# Mutating a minibinder against a Gemmata DUF4274 domain-containing protein

Target, a DUF4274 domain-containing protein from Gemmata: MDAARLHEWVATYNWDDGLAPVWAIAEWPRTEFATALLIYWRLGGPWLEGDAAPGNAHAVRLQAVVRERLLVGFYLRGASRYDPAAEMTRVQLHQFRKAGVPEVLLLACGPEAEPGAAPDTAG

Starting binder: SLLDELDELERELNLSDNQRELIEFLKEMLREFMRNAAANPDPGDAERTARFMRAFREVLQQLRRSRAQ

Predicted complex (target, then binder):
């Protein structure tokens, strides 16, 4: 079993089946950064943070663990790719930045996204 | 044992491809935890181990419940 298969498993998992598998994956130190970032956004990204609704308490707890680990670099950077831009509009991205959401949670990750330099617009 | 429970679930009827793959991931994860605990006990890591084991047991319950449906 490898990290790419785990990433695809998470990407196709039906989250209505429950969060327990996602917890196990989040606790595994070999889970790649891109997979953890996908988990963060599938849990609702910045929109979930601070949600006090009782039905969301499990998701809020899991997301807090994943978010902290993304910020401190717990997960390895590997070949898996994920782009949070699929989860939001450009206006929402601007709003998240203005609200202080860390850039590491907003930027694409994986081999094509890793250069970090401002890419030229190719059209 | 927990590995025996996973082997039993793997033999169960009507598991989806996703569920079978999850069981394979869980086996690998559990073998790693057992190997690390035996070779290099880390008392400072007890909380992370407890969270993993709780999550692991909850996954087993979820899989058993999902199979019954």
């Amino acid at each position: 079993m490898d990290a790419a298969r785990l990433h695809e498993w998470v990407a196709t998992y039906n989250w209505d089946d429950g969060l327990a598998p996602v917890w196990a994956i989040a606790e595994w130190p070999r889970t790649e950064f891109a997979t953890a970032l996908l988990i963060y956004w599938r849990l609702g990204g910045p929109w979930l943070e601070g949600d006090a609704a009782p039905g969301n308490a499990h998701a809020v707890r899991l997301q807090a663990v994943v978010r902290e680990r993304l910020l401190v670099g717990f997960y390895l950077r590997g070949a898996s790719r994920y782009d949070p831009a699929a989860e939001m509009t450009r206006v929402q991205l601007h709003q998240f930045r203005k609200a202080g959401v860390p850039e590491v949670l907003l930027l694409a990750c994986g081999p094509e996204a890793e250069p970090g330099a401002a890419p030229d617009t190719a059209g | 044992s927990l590995l025996d429970e996973l082997d039993e679930l793997e033999r169960e009827l009507n598991l989806s491809d996703n569920q079978r793959e999850l069981i394979e991931f869980l086996k690998e994860m559990l073998r790693e935890f057992m190997r690390n605990a035996a070779a290099n006990p880390d008392p400072g890591d007890a909380e992370r181990t407890a969270r993993f084991m709780r999550a692991f047991r909850e996954v087993l319950q979820q899989l058993r419940r999902s199979r019954a449906q």

All structures and changes in binding described here were predicted by computation, and none was measured.

## L22E

Leu22, in the binder's second helix, lay against the target's Trp9 and Pro21. Replacing it with glutamate was predicted to be strongly deleterious relative to the starting design. The variant could not be placed on the target with confidence. A charged group between two largely nonpolar rings would probably give up water without gaining a partner.

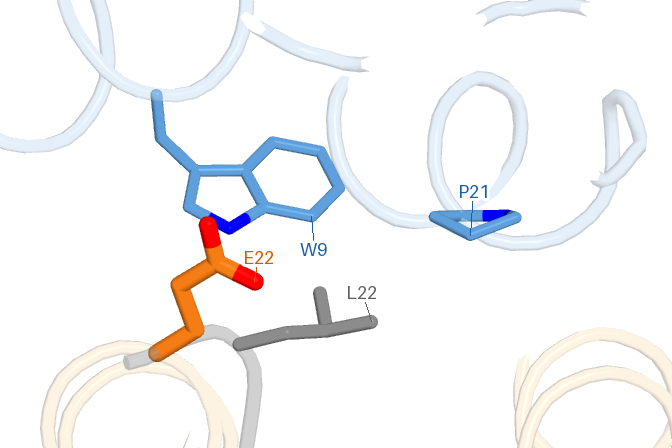
L22E, overlaid on the earlier design's pose near Trp9 and Pro21, with the old side chain in gray, the new one in orange and target residues in blue. Only one of the repeated predictions is pictured each time, with dashes for its possible hydrogen bonds; some don't hold up in repeat predictions, and the text doesn't count them.

## F25Y

One turn along the same helix, the binder's Phe25 touched the target's Met1, Arg5, Leu6 and Trp9. Tyrosine here was expected to reduce affinity sharply, and no reliable binding arrangement emerged. Tyrosine adds only a hydroxyl group, which suggests that the site lacked either room for it or a hydrogen-bonding partner.

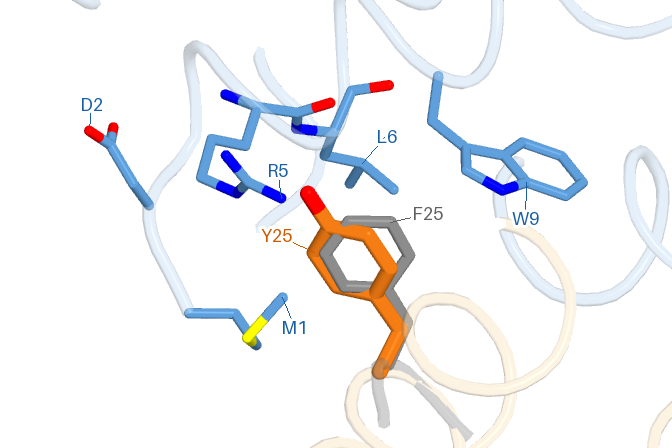
F25Y beside the target's Met1, Arg5, Leu6 and Trp9.

## N18W

Asn18, early in the binder's second helix, rested on the target's Trp9 and shared a backbone hydrogen bond with it. The tryptophan variant was predicted to bind more weakly than the starting design.

Trp18 kept both interactions, reached the target's Tyr13 and hydrogen-bonded to its Thr12. Elsewhere, the binder's Gln62 lost contact with the target's Pro21. The bulky ring may have shifted how the binder sat, offsetting its local gains.

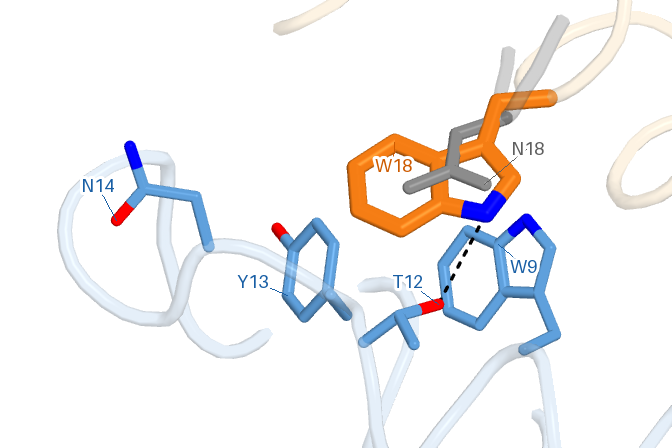
N18W with the target's Trp9, Thr12, Tyr13 and Asn14.

## E32R

Further along the second helix, the binder's Glu32 lay against Trp28 and Arg30 in a target loop, forming a hydrogen bond with the first and a salt bridge with the second. Reversing its charge with arginine was expected to cause a large reduction in affinity. The modelled complex became too uncertain to interpret. Repulsion from the target's Arg30, in place of attraction, was a likely cause.

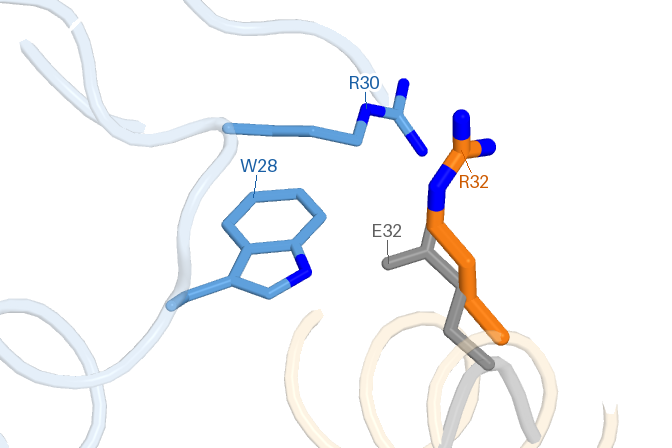
E32R, superimposed on the earlier design's pose, with the target's Trp28 and Arg30.

## L26Q

Leu26, in the binder's second helix, only grazed the target's Ala24. The mutation to glutamine was predicted to be deleterious.

Gln26 made the same marginal contact, while the binder's Glu24 came away from the target's Met1. These changes offered little explanation. Leucine may have helped hold the binder's own helices together, a job less suited to a polar amide.

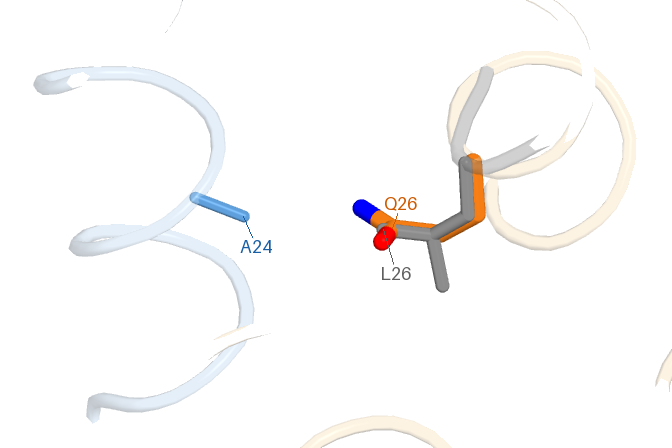
L26Q next to the target's Ala24.

## E32D

This mutation kept the negative charge of the binder's Glu32, the partner of the target's Trp28 and Arg30, but shortened the side chain by one carbon. It was expected to enhance affinity, and the variant became the best design so far.

Asp32 retained the hydrogen bond to Trp28, although this model showed neither the packing nor the salt bridge. The binder's Arg48 also came near the target's Arg69, a like charge. The contacts therefore did not explain the gain. Possibly the shorter, less flexible side chain made its hydrogen bond at lower cost.

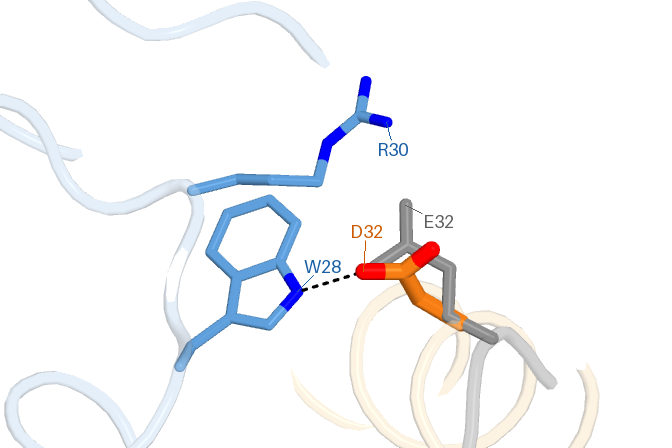
E32D alongside the target's Trp28 and Arg30.

## D32L

The binder's new Asp32, hydrogen-bonded to the target's Trp28, was next changed to leucine. Compared with the E32D design, this variant was predicted to bind far more weakly, and its position on the target was unresolved. Leucine resembles aspartate in shape, but its side chain cannot accept a hydrogen bond or complement the target's Arg30. Together with E32R, this pointed to a preference for an acid here.

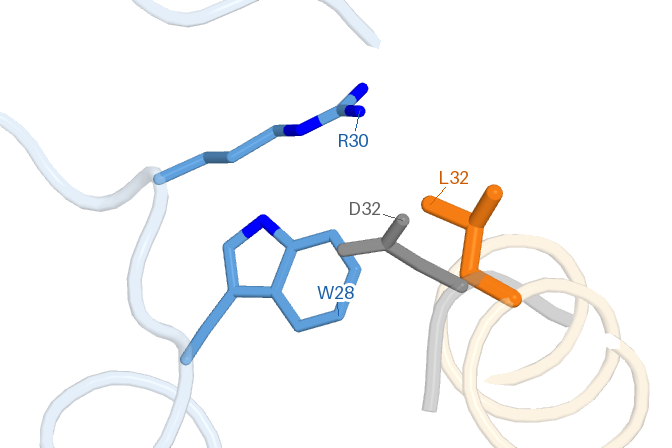
D32L with the target's Trp28 and Arg30.

## Q62M

In the E32D design, Gln62 in the binder's third helix hydrogen-bonded to the backbone of the target's Asp17. Methionine was predicted to be roughly neutral and was not carried forward.

Met62 gave up that bond and leaned on the target's Pro21. A nonpolar contact apparently compensated for a polar one, with a side chain of similar length.

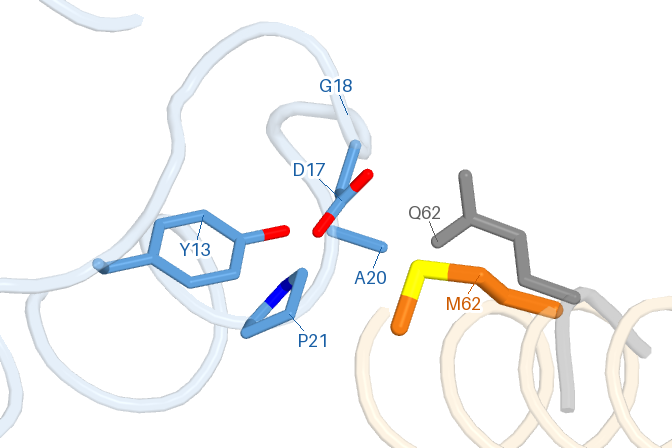
Q62M among the target's Tyr13, Asp17, Gly18, Ala20 and Pro21.

## F25V

The binder's Phe25, nestled among the target's Met1, Arg5, Leu6 and Trp9, was replaced by the smaller valine. A steep reduction in affinity was expected, and the prediction yielded no trustworthy complex. Valine probably could not fill the space left by the ring, and its branching close to the backbone also suits helices poorly.

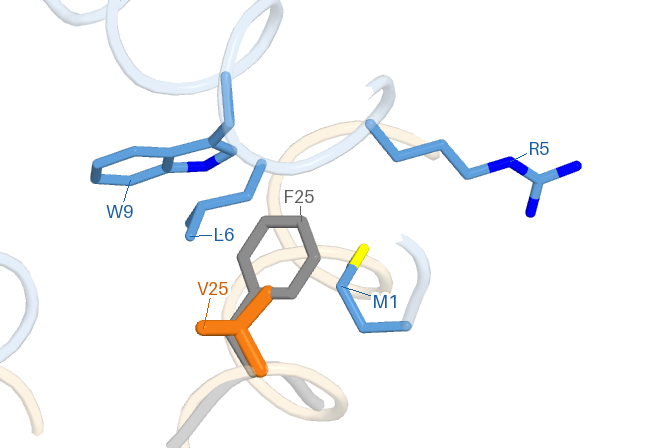
F25V facing the target's Met1, Arg5, Leu6 and Trp9.

## R48W

Arg48, in the binder's third helix, touched the target's Glu27 and Phe74 and sat near the like charge of its Arg69. The tryptophan variant was predicted to bind more weakly than the E32D design.

Trp48 hydrogen-bonded to the backbone of Glu27 but no longer touched Phe74. On the binder's second helix, Glu28 gained contact with the target's Trp28, Met29 traded the target's Leu6 for Ala24, and Phe33 left the target's Trp28 and Pro29. That rearrangement seemed to outweigh any relief from charge repulsion.

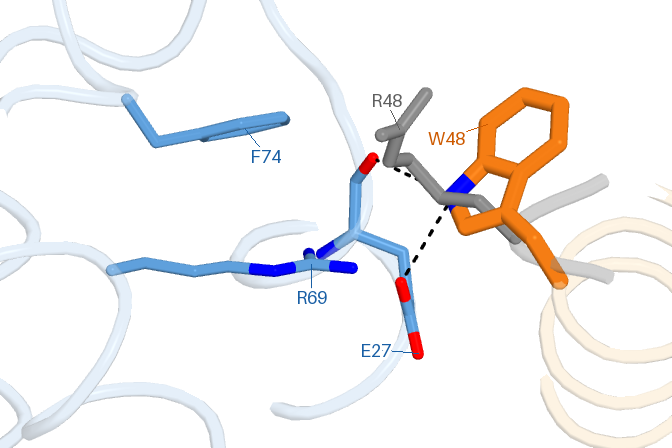
R48W near the target's Glu27, Arg69 and Phe74.

## A55R

Ala55, in the binder's third helix, sat against the target's Trp23 and Ala24. Arginine was predicted to be beneficial, so the variant carrying E32D+A55R became the best design so far.

Arg55 touched the same two residues. The binder's Gln62 gained contact with the target's Gly18 and a hydrogen bond to the backbone of its Ala20, while the binder's Arg48 moved away from the target's Glu27 and Arg69. Arginine's long stem may have covered Trp23 more fully, and the helix may have settled more favorably. No salt bridge from Arg55 appeared in this model.

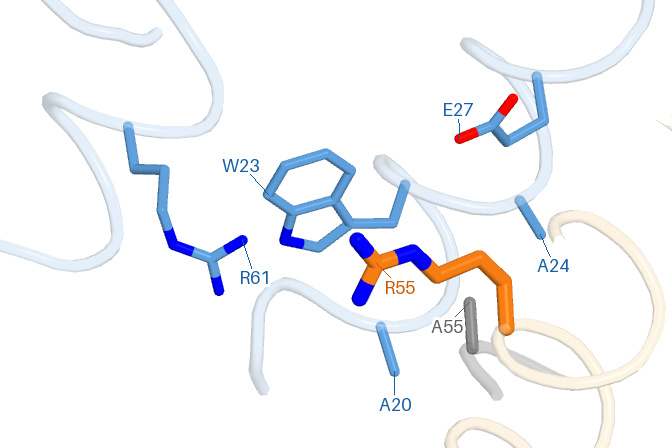
A55R with the target's Ala20, Trp23, Ala24, Glu27 and Arg61.

## F52L

One turn earlier, the binder's Phe52 lay across the target's Ala24 and Glu27. Leucine was expected to reduce affinity greatly relative to E32D+A55R.

Leu52 made no stable contact with the target. On the binder's second helix, Glu28 lost its hydrogen bond to the target's Met1 and met Trp28, while Met29 and Phe33 lost the target's Leu6 and Trp28, respectively. A new salt bridge between the binder's Arg55 and the target's Glu27 did not compensate. The aromatic ring probably supplied reach and breadth that leucine lacked.

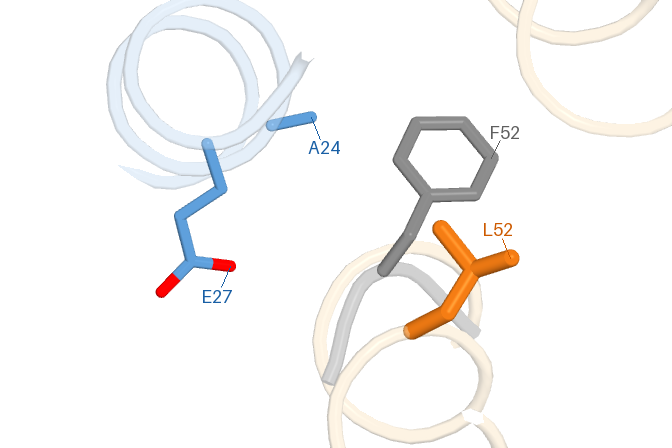
F52L opposite the target's Ala24 and Glu27.

## E28L

In the best design so far, Glu28 of the binder's second helix touched the target's Met1 and hydrogen-bonded to its backbone. With leucine in its place, the binder was predicted to bind much more weakly.

Leu28 lay against the target's Trp28 instead, and the binder's Met29 lost the target's Leu6. The salt bridge from the binder's Arg55 to the target's Glu27 appeared again. A nonpolar side chain may have drawn this part of the helix away from the target's N-terminal end.

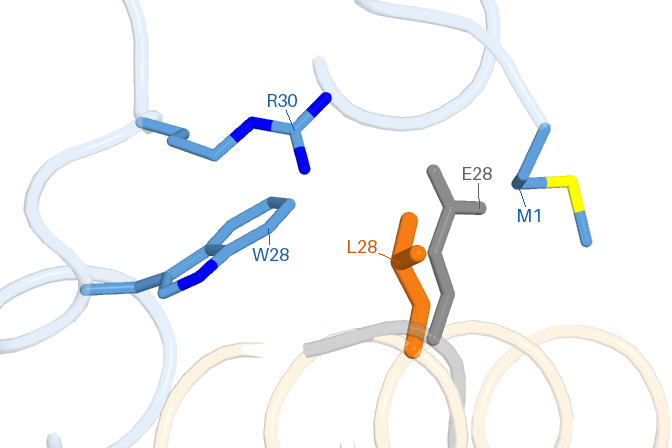
E28L with the target's Met1, Trp28 and Arg30.

## F25W

Tryptophan offered a larger ring in place of the binder's Phe25, which contacted the target's Met1, Arg5, Leu6 and Trp9. The mutation was predicted to be highly deleterious.

Trp25 kept the first three contacts but exchanged Trp9 for the target's Trp28. The binder's Glu28, Met29 and Asp32 found new contacts, but Glu28 lost its hydrogen bond to the target's Met1, Met29 left Leu6, and Phe33 left Trp28. With tyrosine and valine also disfavored, the site appeared closely matched to phenylalanine.

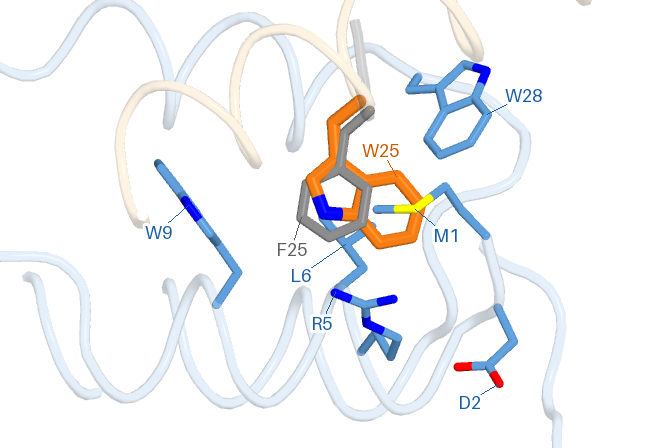
F25W surrounded by the target's Met1, Asp2, Arg5, Leu6, Trp9 and Trp28.

## N18S

The binder's Asn18, which touched the target's Trp9 and shared a backbone hydrogen bond with it, was shortened to serine. Affinity was expected to stay about the same, and asparagine was retained.

Ser18 preserved the backbone bond and replaced the packing with another hydrogen bond to Trp9. Set beside N18W, this suggested that small polar residues suited the position better than a bulky ring.

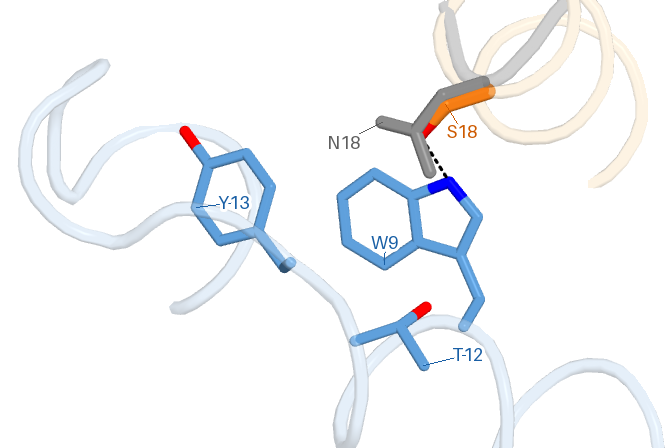
N18S beside the target's Trp9, Thr12 and Tyr13.

## E28D

The binder's Glu28, in contact with the target's Met1 and hydrogen-bonded to its backbone, was changed to the shorter aspartate. This was predicted to be essentially neutral and was not adopted.

Asp28 still touched Met1 without the hydrogen bond, and the binder's Arg35 no longer sat near the target's like-charged Arg30. The bond thus seemed dispensable, so leucine's penalty more likely reflected lost acidity or added hydrophobicity.

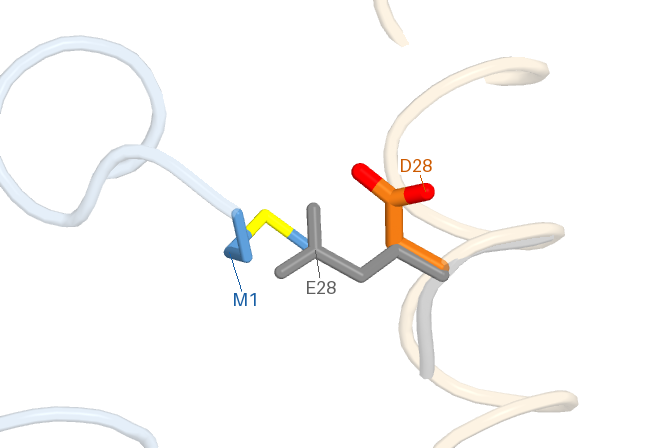
E28D next to the target's Met1.

## The final design and what the target favors

The best design overall carried E32D+A55R and was predicted to bind far more tightly than the starting design, with a confidently modelled interface.

Final binder: SLLDELDELERELNLSDNQRELIEFLKEMLRDFMRNAAANPDPGDAERTARFMRRFREVLQQLRRSRAQ

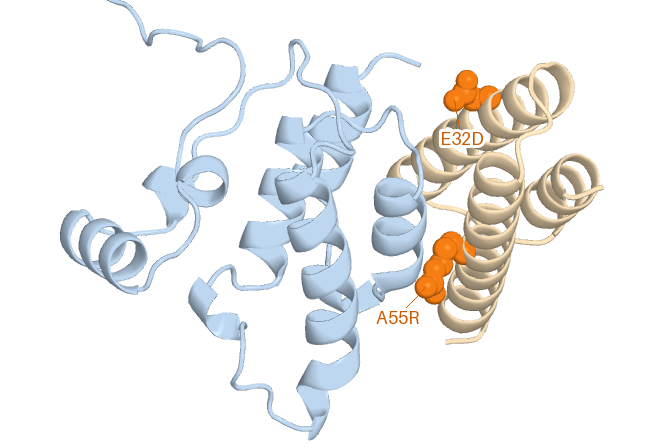
The whole final complex, with the target in pale blue, the binder in pale orange and the side chains that differ from the start as orange spheres.

On the binder's second helix, the predictions favored nonpolar Leu22 against the target's Trp9 and Pro21, and specifically Phe25 among its Met1, Arg5, Leu6 and Trp9. They favored acids at binder positions 28 and 32. Either acid served at 28, near the target's Met1. Aspartate was preferred at 32, where the final model showed both a hydrogen bond to the target's Trp28 and a salt bridge to its Arg30.

On the third helix, they favored aromatic Phe52 over the target's Ala24 and Glu27, and the long Arg55 over its Trp23 and Ala24. The binder's Met29, Phe33, Arg51 and Val59 also contacted the target but were never varied. Binder position 18 tolerated asparagine or serine, and position 62 glutamine or methionine.

The predictions argued against charge at binder position 22, a smaller or larger ring substitute at 25, glutamine at 26, leucine at 28, 32 or 52, a positive charge at 32, and tryptophan at 18 or 48.